# Mutations in a minibinder for precorrin-2 dehydrogenase

The starting design is a 78-residue minibinder that lays its β-strands against precorrin-2 dehydrogenase from Spirochaeta thermophila, covering parts of two helices and the neighboring strands and loops. Everything said here about binding rests on computed structures, and nothing has been measured.

Target sequence, possibly a single domain: MKLPLLLECEDLPVAVVGAGKVGLRKARTLMEAGARVRVMDPVAEPPAWFRGEWRHEGFLPAHLEGVVLVVAATSDAGLNARICEEARARGILACNAGGKEGRVVSFMTSFRWNDLVVALGSEEGDVRKTITARRMLYDLLMGSPH

Starting design: MEDLKIIPAEDEPANMYRVEYKGKIFSLDYDDQPGGSWAVVTKNSEEIGAASNVGDADEEQIKAKAKDIIEAYLKEQQ

Modelled complex:
Amino acid sequence: MKLPLLLECEDLPVAVVGAGKVGLRKARTLMEAGARVRVMDPVAEPPAWFRGEWRHEGFLPAHLEGVVLVVAATSDAGLNARICEEARARGILACNAGGKEGRVVSFMTSFRWNDLVVALGSEEGDVRKTITARRMLYDLLMGSPH
Amino acid sequence: MEDLKIIPAEDEPANMYRVEYKGKIFSLDYDDQPGGSWAVVTKNSEEIGAASNVGDADEEQIKAKAKDIIEAYLKEQQ
């Protein structure tokens, strides 16, 4: 059973492993929410919008020191599962952005309406349904009052 | 050949777009969550099609998939 929560991100130490398009989107989301983001990628360069710690390295367990949340977003499913295992052993919350293995936290599809956060998550991991439902709710709330 | 055009909008959330193709308005929404990366096309808040595995796709590839979905929808309207 999944529990929807709000995460207070201001100065929250988080790690993102992998700086492909998925990893960078997660890093940007966390950074814009106020988190202290550490990104690890052996090849990629930090984009101009990034503010945080950038390590030009592949994943090492020491990269989890001082963090409370890690996002495993590499192209290697086995490595993502290993990152989540290392996080669990340390009591660190893990999001496997590439699959279910070792995943504790999932991002939800969301939008803001007035002072509210409207967010959708699927118990069964049906991302397509959450995207469609978000569009329906967004249009209902923003464009078509009765 | 007519291109799919993203309609500029103030204050729209990330990854949620209005698009125009052949004089008609659609929505193109995408996200990458654990369990998959999807792009979804809707018309009047009703899904008309979707494409999976778009996590590594660039904007032009996502627009091309959306265009194919819209073309199929318009053909069915005949």

Binder Asp29, Asp32 and Glu47 form salt bridges with target Arg135, Arg25 and Arg128, respectively. Binder Pro13 and Met16 rest against target Tyr138, while binder Trp38 and Val40 cover target Val127 and Ile131. Each round mutates the incumbent, the best design so far. Mutated residues always belong to the binder, and their contact partners to the target.

## Round 1: Asp11 to Asn, Arg18 to Lys

Asp11, in a loop, grazes target Tyr138. Arg18, on the first strand, pairs with target Asp139 but lies near the like-charged Arg135. The ranking is essentially unchanged, and the incumbent stays. Lys18 preserves both the attraction and the repulsion, and Asn11 remains peripheral.

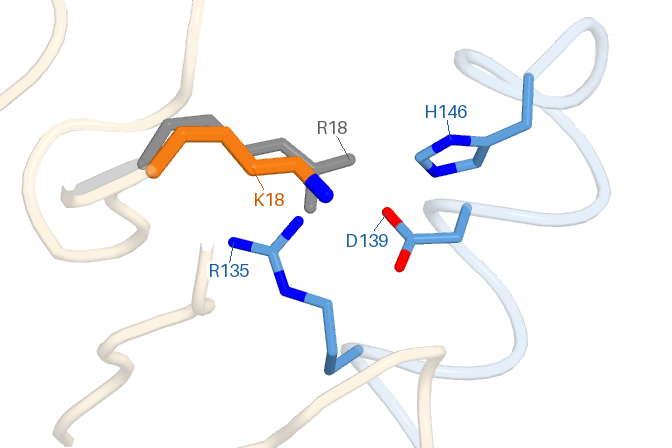
Arg18 to Lys beside target Arg135 and Asp139, with the old side chain gray, the new one orange and target residues blue. The close-ups each come from a single predicted structure, whose polar contacts are dashed; a bond that most other predictions lack is treated as absent in the text.

## Round 2: Asp31 to Ala, Ala57 to Arg

Asp31, on the second strand, hydrogen-bonds to target Thr109 and contacts Ile131, while loop residue Ala57 skims Lys21. The variant ranks lower and is dropped. Ala31 keeps only the Ile131 contact, and binder residues 32 to 34 lose some packing. Arg57 brings positive charge near target Lys21 and Arg25, so either mutation could be responsible.

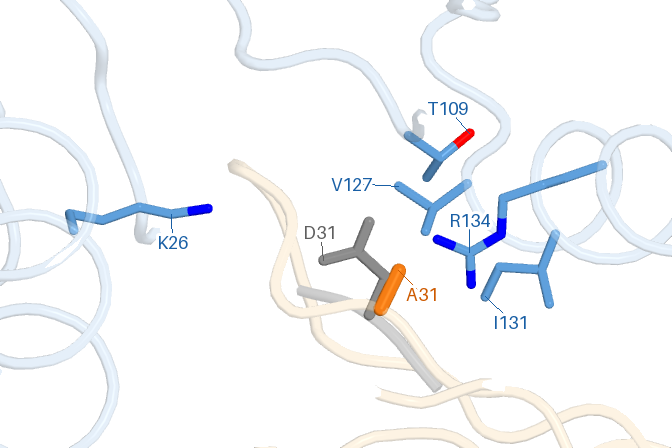
Asp31 to Ala with target Thr109, Ile131 and Arg134.

## Round 3: Asp32 to His, Gln33 to Arg

On the second strand, Asp32 pairs with target Arg25, touches Val22 and bonds through its backbone to Lys26. Gln33 lies against Phe107, Met108 and Val127. Predicted affinity falls, so neither mutation is kept. His32 still contacts Arg25 but forms no salt bridge, and Arg33 bonds to the Phe107 backbone while leaving Met108. Trading negative for positive charge probably suits this basic surface poorly.

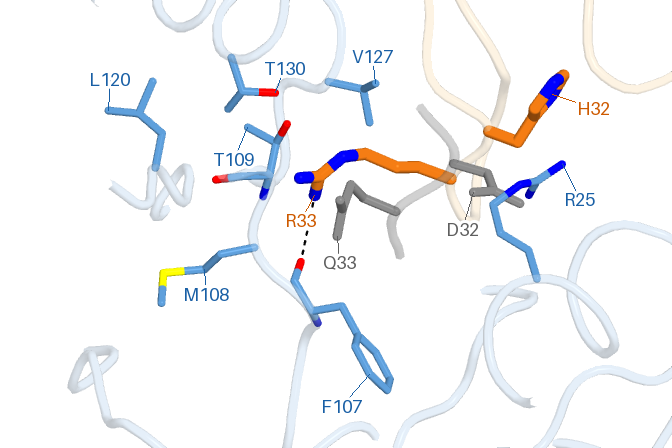
Asp32 to His and Gln33 to Arg with target Arg25, Phe107, Met108 and Val127.

## Round 4: Asn15 to Glu, Asp58 to Asn

These loop residues only brush the target, Asn15 at Arg134 and Asp58 at Lys21. The pair is computed to be neutral and is not adopted. Glu15 gains a salt bridge to Arg25, and Asn58 stays marginal. That arginine already has a partner in binder Asp32, which may limit the value of another.

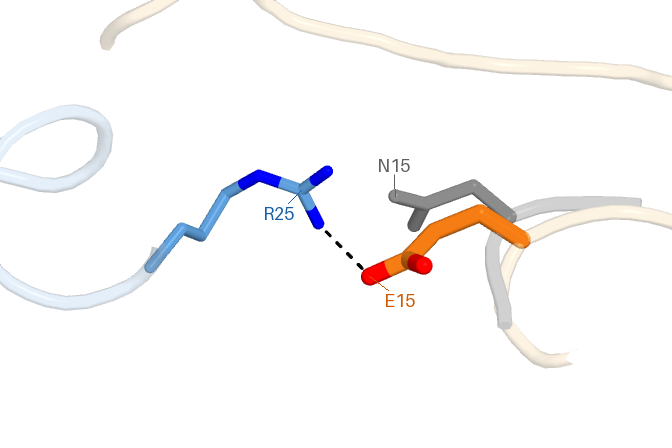
Asn15 to Glu with target Arg25.

## Round 5: Asn15 to Gln, Glu47 to Asp

Asn15 sits at the fringe near target Arg134. Glu47, on the fourth strand, pairs with Arg128 and hydrogen-bonds to Thr132. Predicted affinity rises, and the variant becomes the incumbent. Asp47 keeps both interactions, and Gln15 grazes Arg25 and Arg134. Binder Asp31 gains a salt bridge to target Arg134, although binder Asp32 loses packing on target Arg25. The shorter acid may seat the sheet better, but neither mutation is isolated.

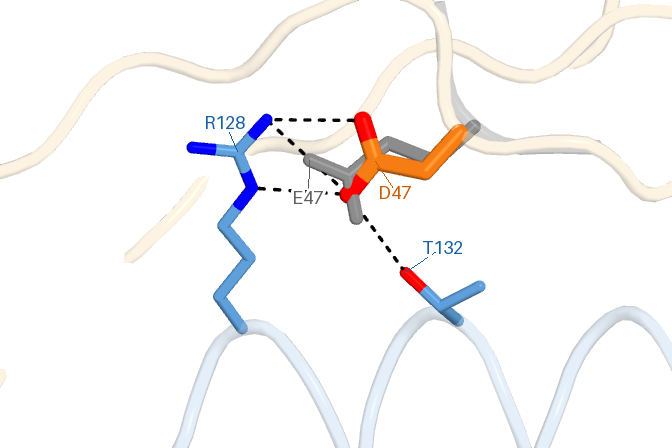
Glu47 to Asp with target Arg128 and Thr132.

## Round 6: Gln33 to Met, Asp47 to Leu

Gln33 contacts target Met108 and Val127, and Asp47 engages Arg128 and Thr132. The variant ranks far lower and is discarded. No reliable binding pose emerges, so its contacts are unknown. Leucine cannot replace the salt bridge or hydrogen bond, and methionine lacks glutamine's amide; either loss could contribute.

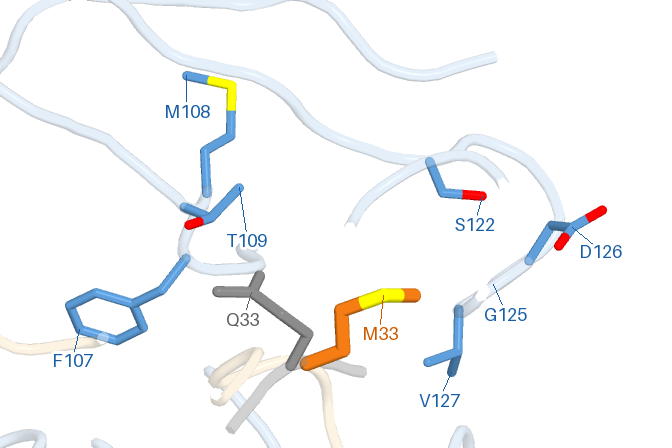
Gln33 to Met with target Phe107, Met108 and Val127.

## Round 7: Asp31 to Glu, Gln33 to Tyr

Asp31 now contacts target Thr109, Ile131 and Arg134, while Gln33 rests on Met108 and Val127. The pair is computed to be unfavorable, and the incumbent stands. Glu31 keeps the Arg134 salt bridge but loses the Thr109 hydrogen bond. Tyr33 retains only Val127, and binder Asp32 loses its backbone bond to target Lys26. The larger side chains may push the strand out of place.

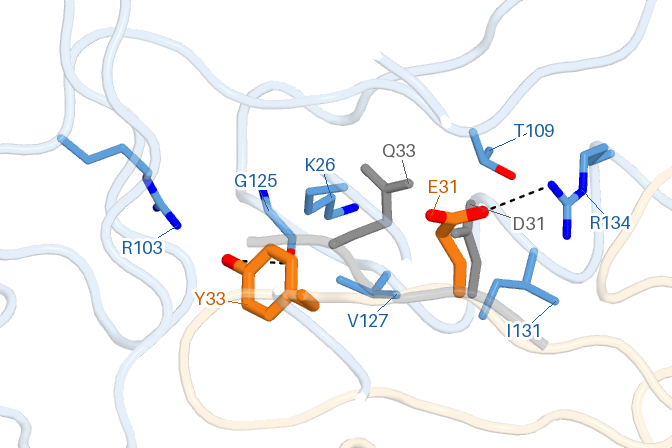
Asp31 to Glu and Gln33 to Tyr with target Thr109, Val127, Ile131 and Arg134.

## Round 8: Asp31 to Ala, Pro34 to Asp

Asp31 bonds to target Thr109 and Arg134 and touches Ile131. Pro34, in the following loop, leans on Arg103 and Ser106. This variant ranks higher, and both mutations carry forward. Ala31 again keeps only Ile131, but Asp34 forms salt bridges with Lys2 and Arg103, a hydrogen bond to Ser106 and a backbone bond to Arg103. Because Ala31 also appeared in a lower-ranked variant, Asp34 is the likelier source of the gain, though it is not tested alone.

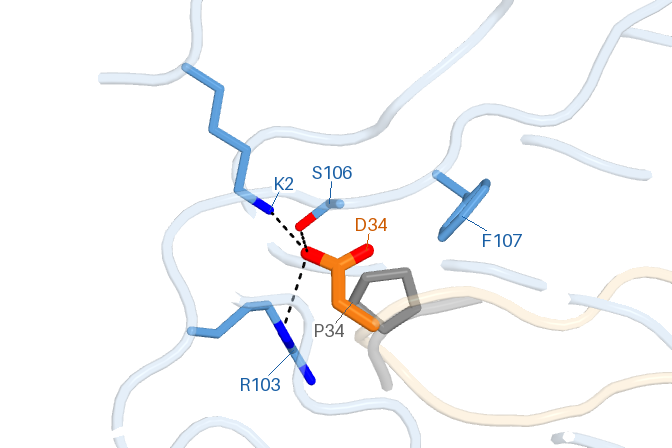
Pro34 to Asp with target Lys2, Arg103 and Ser106.

## Round 9: Tyr30 to Gln, Gly36 to Gln

In the incumbent, Tyr30 on the second strand hydrogen-bonds to and lies against target Arg25, and its backbone bonds to Arg134. Gly36, on the third strand, scarcely reaches Val127. The mutations are computed to be favorable and define a new incumbent. Gln30 keeps only the backbone bond, while Gln36 contacts Val127 and bonds to the Gly125 backbone. Binder Gln33 moves its hydrogen bond from the target's Phe107 backbone to that of Leu120, and binder Asp34 loses its salt bridge to target Arg103. The new backbone anchoring may outweigh these losses.

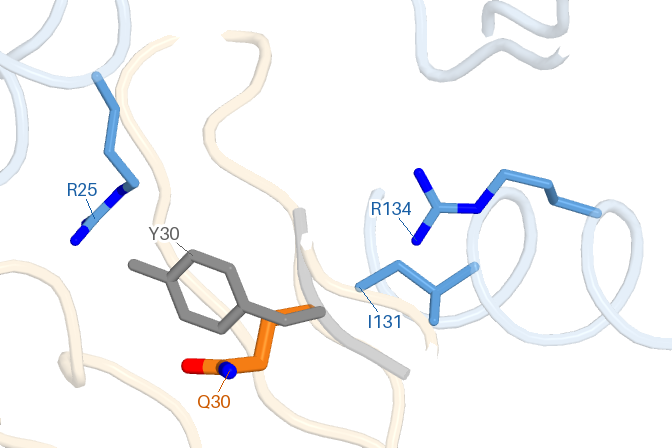
Tyr30 to Gln with target Arg25, Ile131 and Arg134.

## Round 10: Glu12 to Asp, Asp32 to Ile

Loop residue Glu12 grazes target Tyr138, and Asp32 contacts Val22, Arg25 and Lys26. Predicted affinity falls, leaving the incumbent in place. Asp12 stays peripheral. Ile32 rests on Val22 and Arg25 and keeps the Lys26 backbone bond, but cannot form the salt bridge. Binder Gln33 also loses hydrogen bonds to target Leu120 and Thr130. As in round 3, the result suggests a preference for an acid at position 32.

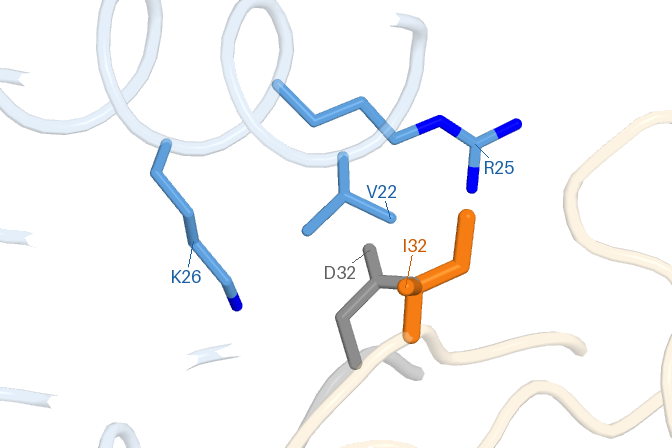
Asp32 to Ile with target Val22, Arg25 and Lys26.

## Round 11: Gln15 to Asn, Trp38 to Phe

Gln15 skims target Arg25 and Arg134, while Trp38 on the third strand covers Val127 and Arg128. The variant ranks lower and is set aside. Asn15 brushes only Arg134, and Phe38 keeps the same partners as tryptophan. However, binder Gln33 loses its bonds to target Leu120 and Thr130, and binder Asp34 its salt bridge to target Lys2. The smaller ring may support this region less well.

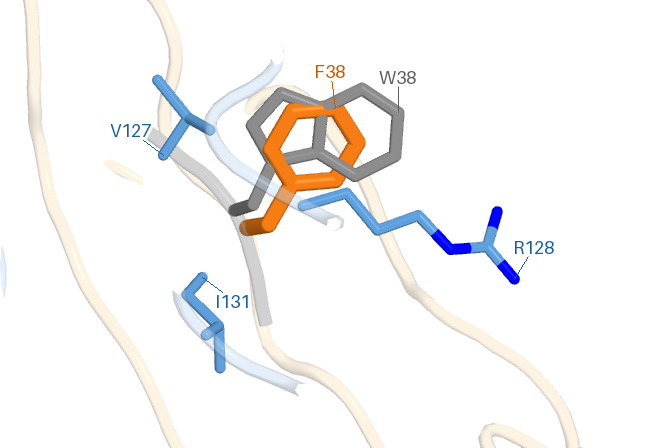
Trp38 to Phe with target Val127, Arg128 and Ile131.

## Round 12: Arg18 to Lys, Asp34 to Pro

Arg18 pairs with target Asp139, and Asp34 bonds to Lys2, Arg103 and Ser106. Predicted affinity falls sharply, and the variant is rejected. It has no dependable pose. Since Lys18 was tolerated in round 1, suspicion falls on proline, which lacks both the charge and the backbone NH of aspartate. Earlier incumbents accommodated Pro34, so the mutations adopted since may depend on Asp34.

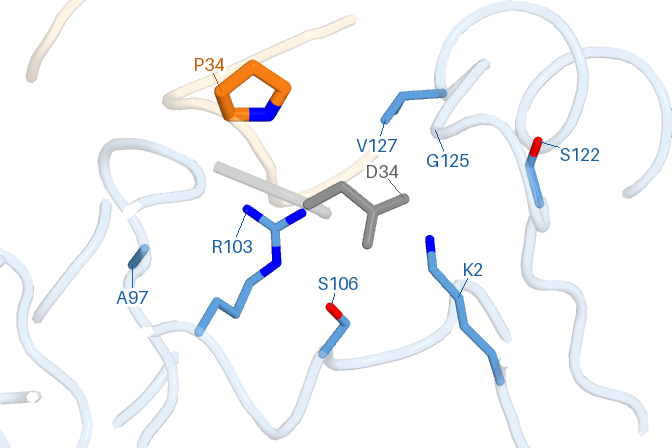
Asp34 to Pro, overlaid on the incumbent's pose, with target Lys2, Arg103 and Ser106.

## Round 13: Val40 to Ile, Gln61 to Glu

Val40, on the third strand, sits against target Arg128 and Ile131. Gln61, in the binder's helix, has no consistent partner. The pair is computed to be unfavorable and is not retained. Ile40 keeps the same contacts, and Glu61 gains none. Binder Gln33 loses its bond to target Leu120, and binder Asp47 its packing on target Thr132. The extra methyl may crowd the interface, but the contacts give no clear explanation.

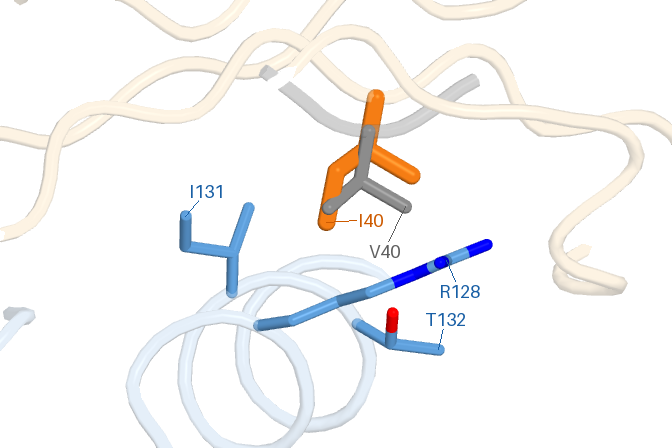
Val40 to Ile with target Arg128, Ile131 and Thr132.

## Round 14: Arg18 to Tyr, Gly35 to Lys

Arg18 lies near target Arg135 and Asp139. Loop residue Gly35 lightly touches the Asn96 to Gly99 segment and Arg103. The variant ranks far lower, and the incumbent remains. Its pose is too uncertain to read. Lysine may not fit where glycine approaches the target, and it adds positive charge near Arg103, although the bulky Tyr18 could also contribute.

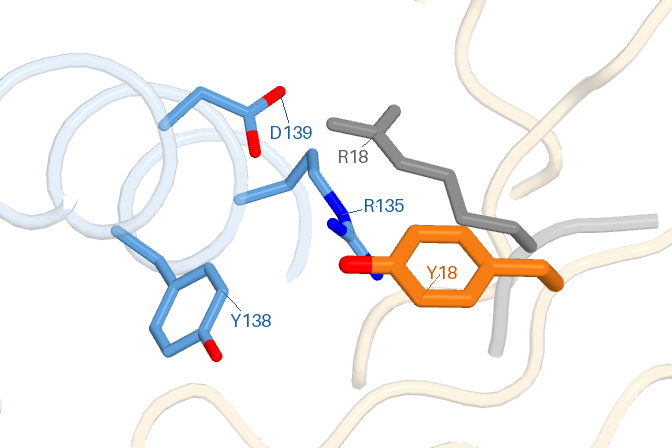
Arg18 to Tyr, overlaid on the incumbent's pose, with target Arg135, Tyr138 and Asp139.

## Round 15: Glu12 to Ala, Arg18 to Glu

Glu12 brushes target Tyr138, while Arg18 is attracted by Asp139 and repelled by Arg135. Predicted affinity holds about level, and the incumbent is kept. Neither new residue makes a persistent contact. The Asp139 salt bridge thus appears dispensable, perhaps because the repulsion disappears with it.

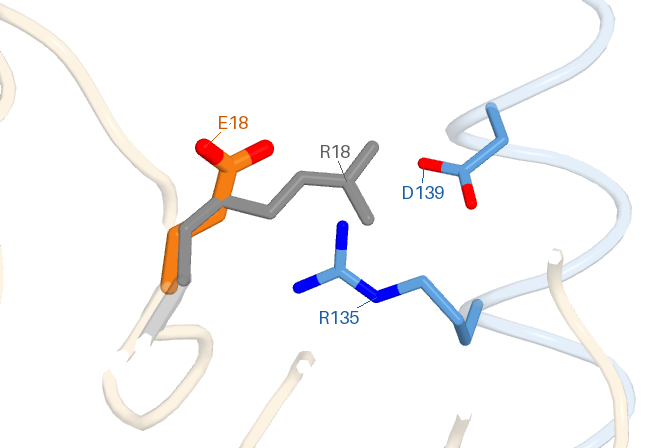
Arg18 to Glu with target Arg135 and Asp139.

## Round 16: Pro13 to Glu, Gln36 to Gly

Loop residue Pro13 rests on target Phe111 and Tyr138, and Gln36 contacts Gly125 and Val127. The pair is computed to be strongly unfavorable and is dropped. The binder shifts: Glu13 keeps Phe111 and bonds to Arg112 and Arg134 but leaves Tyr138, while Gly36 only grazes Arg25. Binder Met16 also comes off target Arg134. Removing anchors at separate parts of the interface probably allows the movement.

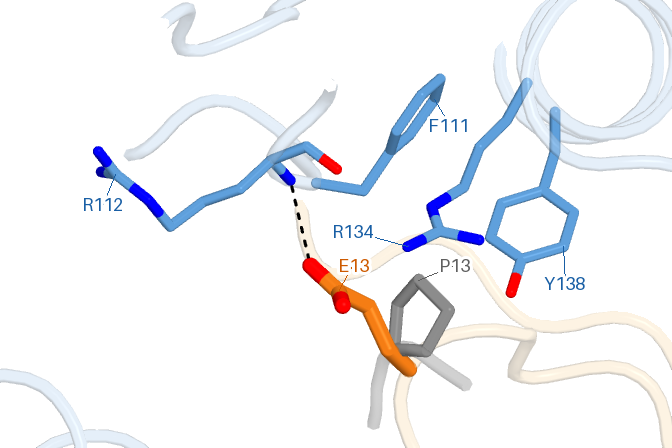
Pro13 to Glu with target Phe111, Arg112, Arg134 and Tyr138.

## Round 17: Asp11 to Trp, Ala57 to Gln

Both loop residues are peripheral, Asp11 near target Tyr138 and Ala57 near Lys21. Predicted affinity falls, and neither mutation is kept. Trp11 finds no stable partner, and Gln57 still only skims Lys21. The contacts do not account for the decline.

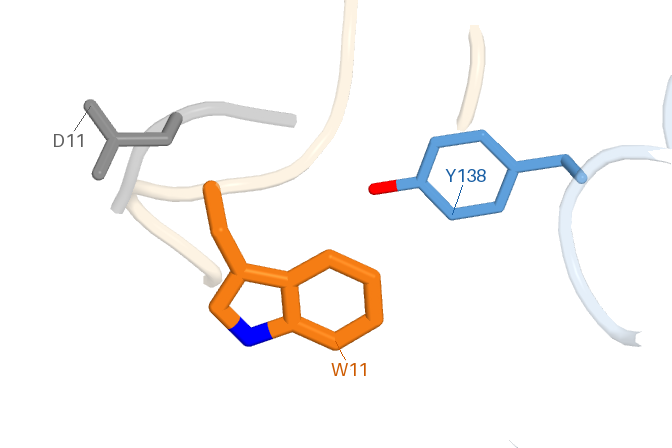
Asp11 to Trp with target Tyr138.

## The final design

The round 9 variant is the best overall and ranks far higher than the start, with a confidently predicted interface. It carries Asn15 to Gln, Tyr30 to Gln, Asp31 to Ala, Pro34 to Asp, Gly36 to Gln and Glu47 to Asp.

Final sequence: MEDLKIIPAEDEPAQMYRVEYKGKIFSLDQADQDGQSWAVVTKNSEDIGAASNVGDADEEQIKAKAKDIIEAYLKEQQ

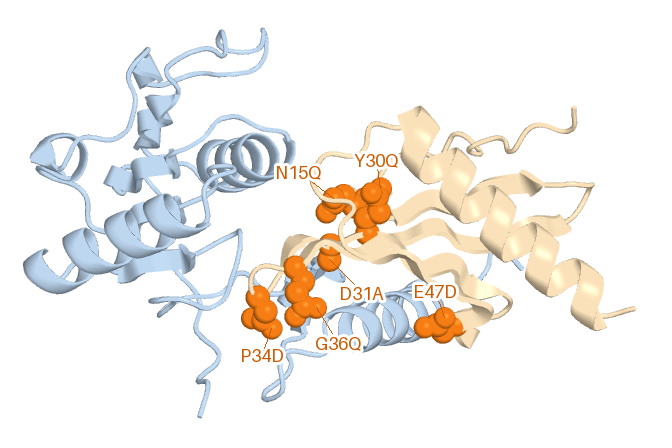
The final complex, with the target pale blue, the binder pale orange and side chains that differ from the start as orange spheres.

## What the target wants from a binder

The predictions favor acids placed against this largely basic surface: binder Asp32 at target Arg25, Asp34 at Lys2 and Ser106, and Asp47 at Arg128 and Thr132. Binder Asp29 also pairs with target Arg135, but is never varied. Glutamines at binder positions 33 and 36 suit the target backbone at Leu120 and Gly125. Nonpolar contact comes from binder Pro13 and Met16 around target Tyr138, and from binder Ala31, Trp38 and Val40 over target Val127 and Ile131. Binder position 18 accepts either charge, and an extra salt bridge from position 15 brings no evident benefit.

The predictions disfavor removing the acids at binder positions 32, 34 and 47, replacing Pro13 or Gln33, reverting Gln36, shrinking Trp38, enlarging Val40, and adding positive charge at 35 or 57. Because every round changes two residues, these preferences for individual positions remain inferences.